# Reading a minibinder's interface with a DUF4437 protein

The binder covers a sheet of β-strands and the loops around it on a DUF4437 domain-containing protein from Eubacteriales. Hydrophobic side chains fill much of this surface, with charged ones near its rim.

Target sequence: MYEHKLVVDPETGMTIKQIRYPKGCMIPLHTHHCAHSIYVLKGTLVTSHGTFGPGEFVWHDEGVEMTHGASDEEDVDILFITNKALDMNYL

Starting binder, a 90-residue minibinder: GRVKVFRADDDDEDARIDFFADALEYFFLANGKGSPKAVRRFLDARAALISRIAAGGNSNGRLVRVLRSPRFRRRAERRAERYERRLARR

A model of the two together, with the target as the first chain:
Amino acid sequence: MYEHKLVVDPETGMTIKQIRYPKGCMIPLHTHHCAHSIYVLKGTLVTSHGTFGPGEFVWHDEGVEMTHGASDEEDVDILFITNKALDMNYL
Amino acid sequence: GRVKVFRADDDDEDARIDFFADALEYFFLANGKGSPKAVRRFLDARAALISRIAAGGNSNGRLVRVLRSPRFRRRAERRAERYERRLARR
Repeated sequence: MYEHKLVVDPETGMTIKQIRYPKGCMIPLHTHHCAHSIYVLKGTLVTSHGTFGPGEFVWHDEGVEMTHGASDEEDVDILFITNKALDMNYL
Repeated sequence: GRVKVFRADDDDEDARIDFFADALEYFFLANGKGSPKAVRRFLDARAALISRIAAGGNSNGRLVRVLRSPRFRRRAERRAERYERRLARR
């Protein structure tokens, strides 16, 4: 998993990142204390809530439980956007 | 918790603008957990998002047009202002 922060607003915590999940990389079940959204740039995003392809934009409420990553067949590139400071809470 | 999906294959630009503006309202503002300031920061920073989306091809171009649209900016700003006024009355 590789990431590049494009924007981090220090006042609000609003963050925009580009992330690459290599094929077979899955983030285990977790939550965030921020609302967040994912735009698929390339490949197929595999999540506990479905699969999403390029051009699809998926947004999640604060506290939604999820897994997400890439299938075994291809890498996935996404934009990851938060409304406030990003945290990670594994379950 | 809620998950909402925007699909880039919708050819109706106004519907795409409305969906994304609604997503920003829900995503950044809903349930008192968001910040009108974060909406404004996102709008100011959207050039970085546009640059990455534009590199992705034709399906991504529809979202780029939404993000560049003056109607989108105005709708997002008005929703943030409305929410901010509601907070001030509490």

At the start, the binder's strand pairs with the target's backbone at Phe57 and Trp59. Helix 1 lies over the target's Phe57, Trp59 and Ile81, helix 2 runs from Thr12 toward Leu6, and helix 3 touches Tyr39. All structures and effects on binding here are computed estimates, not measurements.

Each trial mutates the working design, meaning the best binder so far, and is compared with it.

## Helix 2 and its neighbours

Trial 1. Is R7L/F28L/R52N likely to make the binder stickier toward the target?

Result: No, likely far less sticky. Beforehand, the binder's Arg7 forms a salt bridge with the target's Glu56, Phe28 rests on Met14 and Asn83, and Arg52 hydrogen-bonds to His4 and Gln18. The variant cannot be placed reliably, so its contacts are unknown and no single mutation can be blamed.

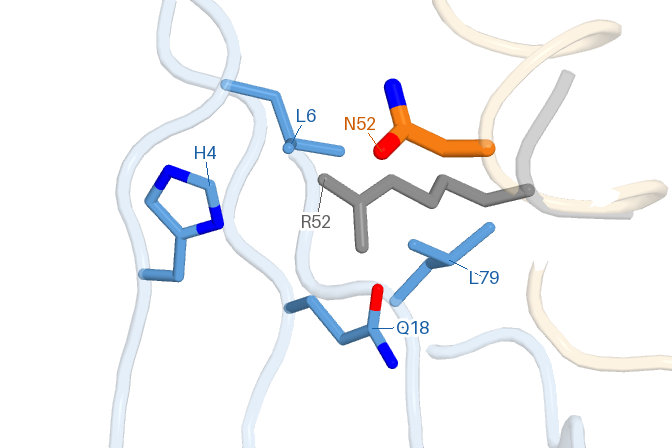
R52N near target His4, Leu6 and Gln18, overlaid on the earlier pose, with the old side chain gray, the new one orange and target residues blue. In every panel, a dashed line is a polar contact in that particular model; the text follows the consensus of the predictions, so the two can differ.

Trial 2. Would S35Q/R41A help or hurt the interaction with the target?

Result: Help, according to the prediction. The binder's loop residue Ser35 only grazes the target's Thr12, whereas the longer Gln35 hydrogen-bonds to the backbone of Thr12 and Asn83. In helix 2, Ala41 still touches the target's Asp9 but gives up arginine's salt bridges to Asp9 and Glu11. The new hydrogen bonds may outweigh those bridges. Both mutations enter the working design.

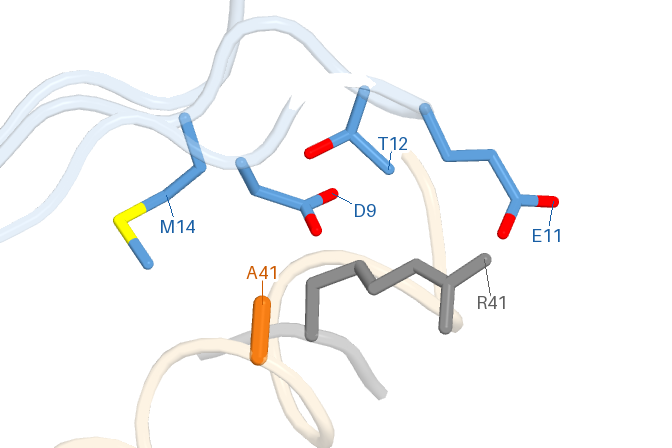
R41A beside target Asp9, Glu11, Thr12 and Met14.

## Helix 1 and the paired strand

Trial 3. What does Y26A/F28E do to binding?

Result: It greatly weakens predicted binding. The binder's Ala26 still touches the target's Trp59, but Glu28 loses phenylalanine's packing against Met14 and Asn83. The binder's Gln35 also loses its hydrogen bonds. A carboxylate is plausibly a poor substitute for a ring beside methionine, though the smaller residue at 26 may contribute.

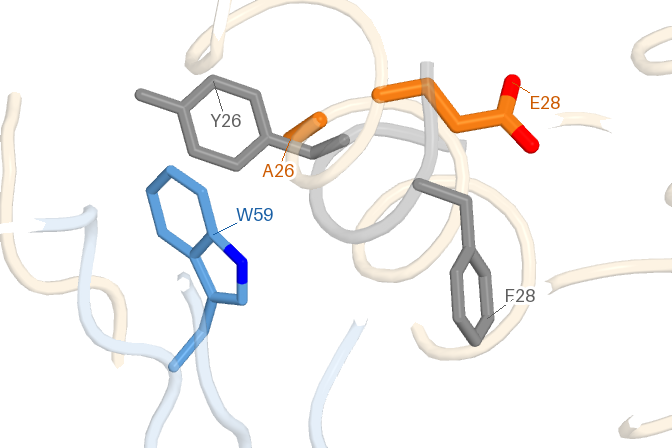
Y26A and F28E with target Trp59, the old binder overlaid on the new pose.

Trial 4. Might R2E/V3L/Y26L make this a weaker binder?

Result: Yes, a much weaker one in the model. The binder's Glu2 keeps its backbone pairing with the target's Asp61 but brings two negative charges together. Leu3 holds the target's His49 while trading His60 and Val64 for Val58, and Leu26 stays on Trp59. Charge repulsion and an altered strand fit are both possible causes.

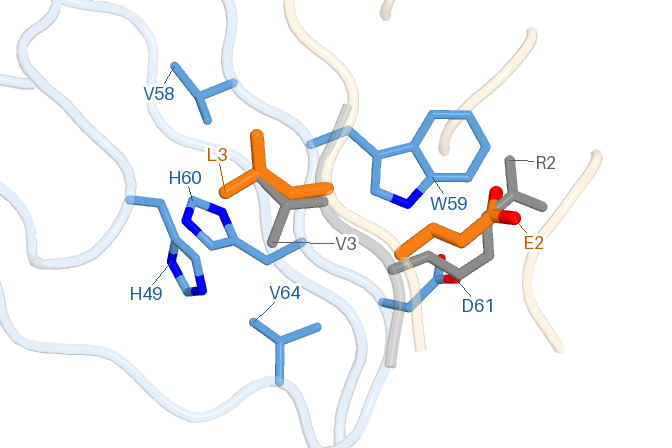
R2E and V3L among target His49, Val58, His60, Asp61 and Val64.

## Helix 2 and the loop leading into it

Trial 5. Is R7K/F42Y/R52E likely to make the binder stickier?

Result: No, likely less sticky. The binder's Lys7 touches the target's Glu56 without arginine's salt bridge. In helix 2, Phe42 packs against the target's Ile16, but Tyr42 hardly reaches it, perhaps because a hydroxyl suits this oily spot poorly. Glu52 loses the target's His4 and only brushes Leu6.

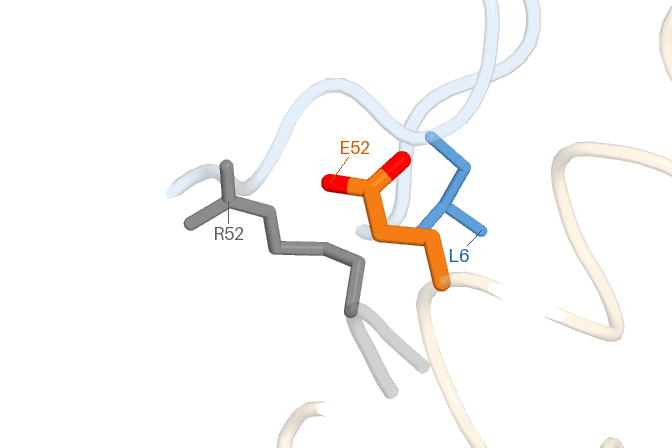
R52E near target Leu6, the old binder overlaid on the new pose.

Trial 6. Would K33Q/Q35T help or hurt?

Result: It is predicted to hurt. Both mutations lie in the binder's loop before helix 2. Neutral Gln33 cannot keep lysine's salt bridge to the target's Glu62. Thr35 makes no lasting contact, probably being too short to reach the backbone of Thr12 and Asn83 as glutamine does.

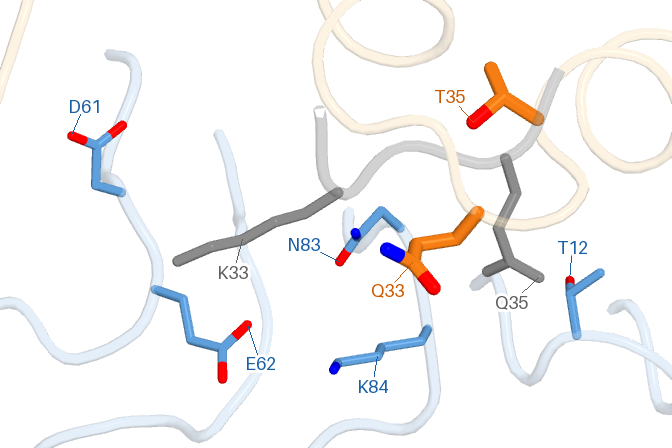
K33Q and Q35T near target Thr12, Glu62 and Asn83.

Trial 7. What does F27Y/L49G/R52H do to binding?

Result: It sharply weakens predicted binding. In the working design, the binder's Phe27 sits against the target's Ser37 and Trp59, Leu49 against Ile16, and Arg52 against His4 and Leu6. The variant has no dependable pose. An added hydroxyl might crowd position 27, and glycine both removes a side chain and tends to loosen a helix, but these remain guesses.

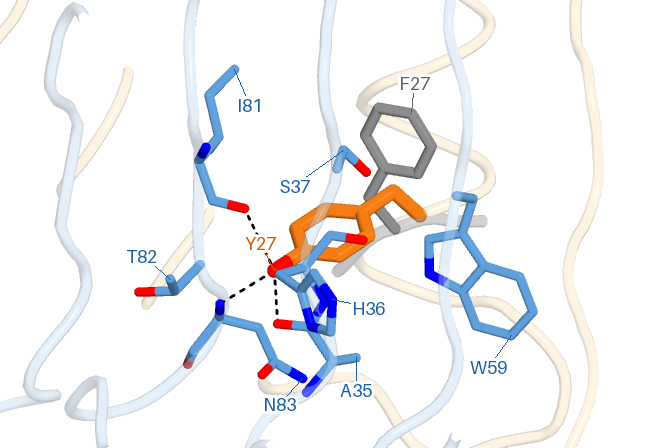
F27Y among target Ala35, His36, Ser37, Trp59 and Ile81.

## The strand and the target's acidic rim

Trial 8. Could R2L/A45R leave this a weaker binder?

Result: Yes, it is expected to be weaker. The binder's Leu2 preserves the backbone pairing with the target's Asp61. In helix 2, Ala45 lies against the target's Val7, while Arg45 instead forms a salt bridge with Asp9. The pose shifts and the binder's Gln35 leaves Thr12, so the new bridge may come at the expense of the wider fit.

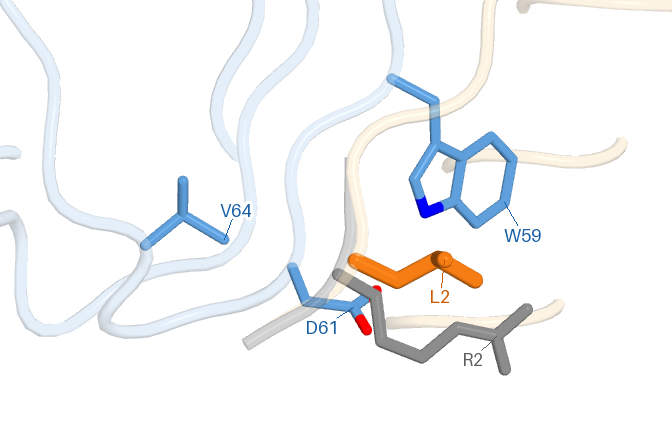
R2L beside target Trp59, Asp61 and Val64.

Trial 9. Is F6R/K37H likely to make the binder stickier?

Result: No, likely much less sticky. The binder's Phe6 normally pairs its backbone with the target's Phe57 and packs against it, while Lys37 in helix 2 forms a salt bridge with Glu11. No trustworthy pose emerges for the variant. Putting a charge against an aromatic patch could be costly, as could replacing lysine with a mostly neutral histidine.

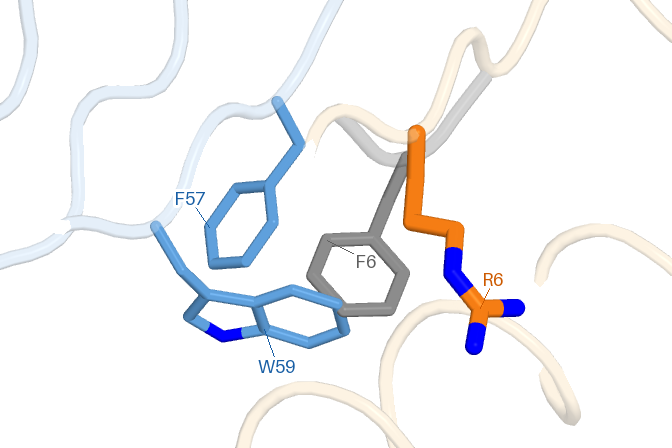
F6R next to target Phe57 and Trp59.

## Around the target's Trp59, Tyr39 and Glu56

Trial 10. Would Y26W/L63E help or hurt the interaction?

Result: Hurt, in the model. The binder's Trp26 contacts the target's Trp59, as tyrosine does. In helix 3, Glu63 keeps leucine's contact with the target's Tyr39, adds a hydrogen bond to it and touches Leu41. However, the binder's Phe20 leaves Phe57 and Phe28 leaves Asn83. The hydrogen bond may not repay placing a charge in hydrophobic surroundings.

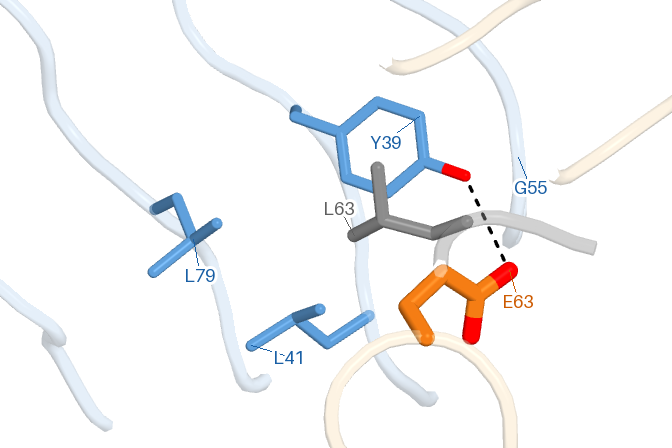
L63E near target Tyr39, Leu41 and Leu79.

Trial 11. What does A8L/Y26H do to binding?

Result: It greatly strengthens predicted binding. The binder's position 8, just past the strand, makes no steady target contact as either residue, and His26 loses tyrosine's contact with the target's Trp59. Elsewhere, the binder's Phe6 gains Trp59, Ile53 gains Leu79 and Leu63 gains Phe57. The mutated residues' own contacts do not explain the improvement, which may be indirect. Both mutations are carried forward.

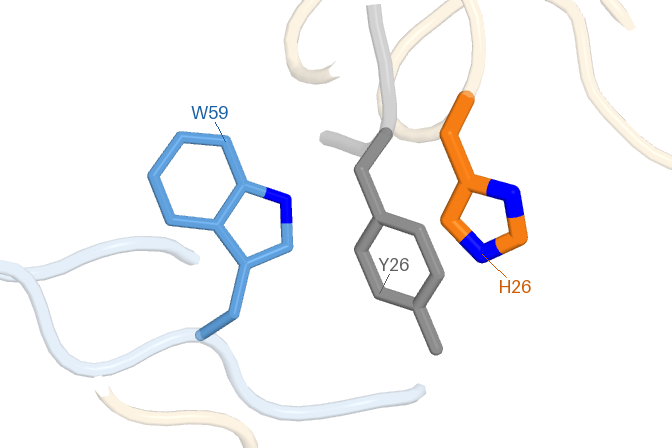
Y26H with target Trp59.

Trial 12. Does R7N/N31G make this a weaker binder?

Result: Yes, the prediction is weaker. The binder's Arg7 lies against the target's Glu56 and hydrogen-bonds to the backbone of Pro54, while the shorter Asn7 does neither. The binder's loop position 31 stays clear of the target before and after. Lost reach at 7 is the likelier cause, though glycine could also loosen the loop.

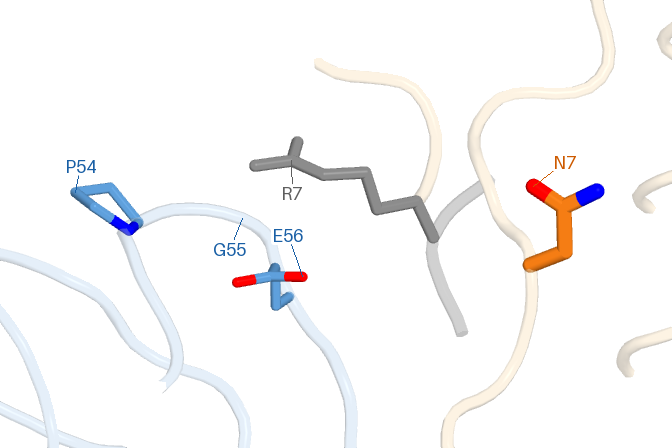
R7N near target Pro54, Gly55 and Glu56.

## Around the target's Met14 and Asn83

Trial 13. Is R2W/F28T/A45V likely to make the binder stickier?

Result: No, likely far less sticky. Before mutation, the binder's Arg2 pairs through its backbone with the target's Asp61, Phe28 covers Met14 and Asn83, and Ala45 skims Val7 and Ile16. The variant's placement is too uncertain to read. As with leucine and glutamate at 28, replacing the ring accompanies a large loss, but always alongside other mutations.

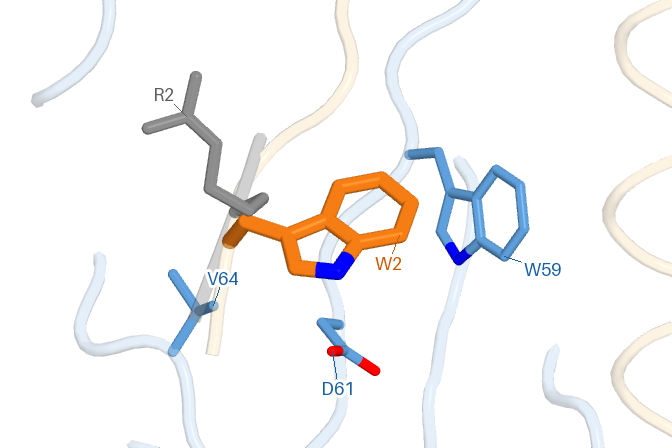
R2W beside target Trp59, Asp61 and Val64.

Trial 14. Would Q35A/A38L/R52M help or hurt?

Result: It is predicted to hurt a great deal. The binder's Ala35 loses glutamine's hydrogen bonds to the target's Thr12 and Asn83. In helix 2, Leu38 keeps alanine's contacts with Thr12 and Met14 and adds Asn83, while Met52 touches Leu6 and Gln18 but cannot keep arginine's hydrogen bond to Gln18. Extra hydrophobic bulk seems not to make up for these polar links.

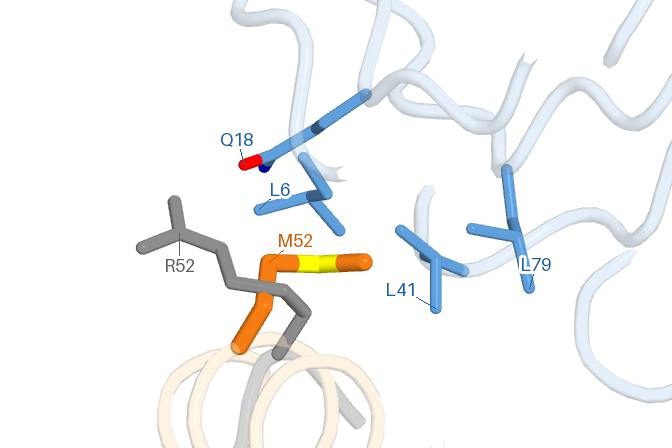
R52M among target Leu6, Gln18 and Leu79.

Trial 15. What does F27L/G32K/S59A do to binding?

Result: It strengthens predicted binding. The binder's Leu27 keeps most of phenylalanine's packing, including the target's Trp59 and Ile81, but loses Ser37 and a backbone hydrogen bond to Asn83. Loop position 32 stays off the target. In helix 3, where Ser59 has no steady contact, Ala59 settles against the target's Tyr39, Leu41 and Pro54, and its backbone hydrogen-bonds to Tyr39. That closer fit may explain the gain, though it is not tested alone. All three mutations join the working design.

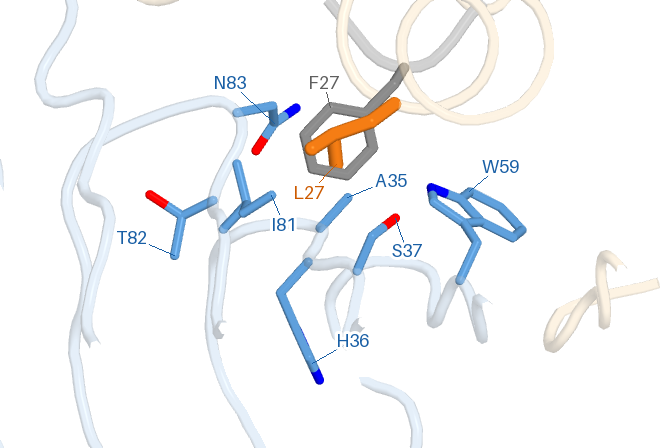
F27L among target Ala35, His36, Trp59, Ile81 and Asn83.

## The strand edge and the target's Phe57

Trial 16. Might K4A/R7N/K33N make this a weaker binder?

Result: Yes, far weaker by prediction. In the working design, the binder's Lys4 pairs with and packs against the target's Trp59, Arg7 forms a salt bridge with Glu56, and Lys33 forms one with Glu62. The variant has no reliable pose. Removing three positive charges may reduce attraction to the target's acidic rim.

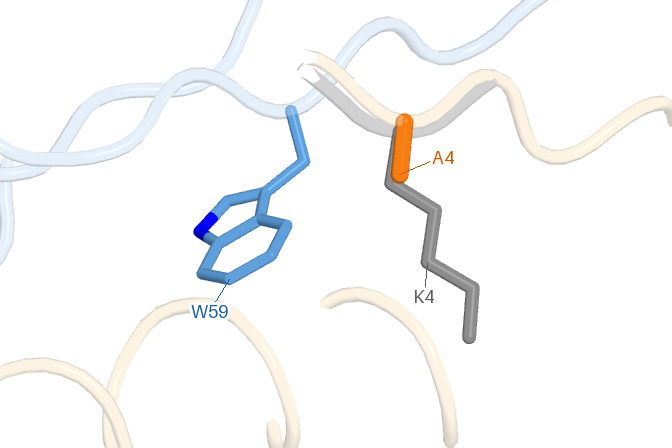
K4A beside target Trp59.

Trial 17. Is K4A/A45N likely to make the binder stickier?

Result: No, likely about unchanged. The binder's Ala4 keeps both the backbone pairing and the packing with the target's Trp59, and Asn45 touches Val7 as alanine does. Lysine therefore looks dispensable at 4, which points to R7N, K33N or their combination with K4A as the trouble in the previous trial. The working design stays as it is.

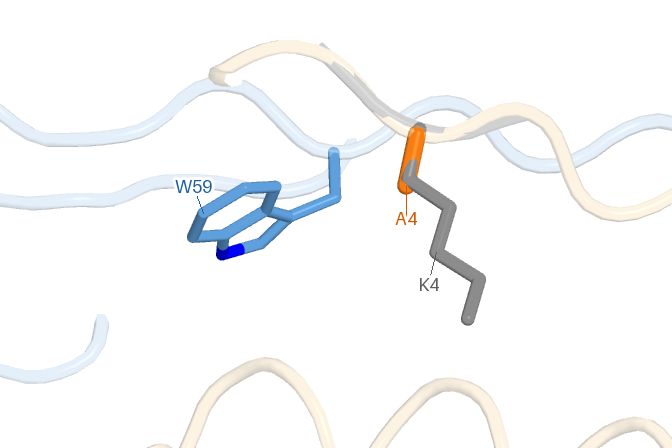
K4A next to target Trp59.

Trial 18. Would F20Y/A23E/L63Y help or hurt?

Result: Hurt, and heavily, in the model. In the binder's helix 1, Tyr20 keeps phenylalanine's contact with the target's Phe57 but loses Tyr39, and Glu23 puts a charge against Phe57 where alanine sat. Tyr63 keeps Tyr39 and adds Phe57, while the binder's Phe19 loses Phe57. Larger, more polar side chains probably crowd this aromatic patch.

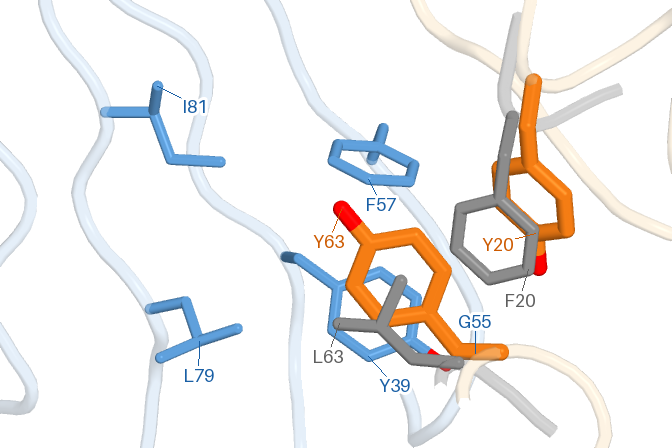
F20Y and L63Y around target Tyr39, Phe57, Leu79 and Ile81.

## What the target wants from a binder

The best design overall comes from trial 15 and carries A8L/Y26H/F27L/G32K/S35Q/R41A/S59A. Its modelled interface is confident, and it is predicted to bind far better than the starting binder.

Final sequence: GRVKVFRLDDDDEDARIDFFADALEHLFLANKKGQPKAVRAFLDARAALISRIAAGGNANGRLVRVLRSPRFRRRAERRAERYERRLARR

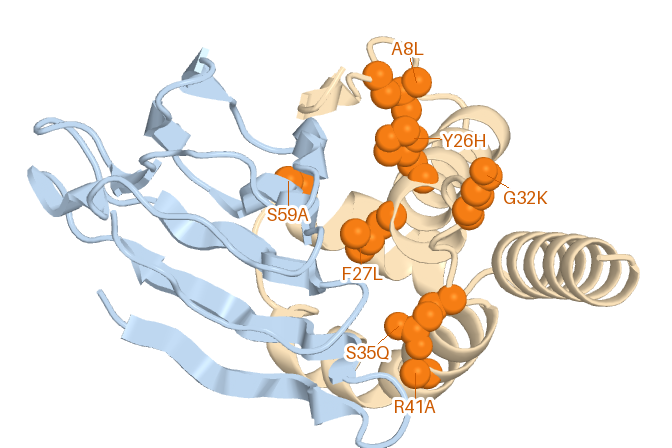
The final complex, with the target pale blue, the binder pale orange and side chains that differ from the start as orange spheres.

Because mutations come in groups, preferences at single positions are inferences. The predictions favor a binder strand whose positions 2, 4 and 6 pair with the target's backbone at Asp61, Trp59 and Phe57, with phenylalanine at 6 and room for alanine at 4. They favor hydrophobic cover over the target's sheet: the binder's Phe20 and Ala23 on Phe57, Leu27 on Trp59 and Ile81, Phe28 on Met14, Phe42 on Ile16, and Ala59 and Leu63 on Tyr39. Histidine at 26 and leucine at 8 arrive together with the largest predicted gain.

Around the rim, the predictions favor long polar side chains: the binder's Arg7, Lys33 and Lys37 facing the target's Glu56, Glu62 and Glu11, Gln35 reaching the backbone of Thr12 and Asn83, and Arg52 meeting Gln18. They disfavor shortening these residues, adding charges or hydroxyls to the hydrophobic patches, and placing an acid beside the target's Asp61. A salt bridge alone is no guide, since the favored design gives up those at 41 and the variant that adds one at 45 is predicted to bind more weakly.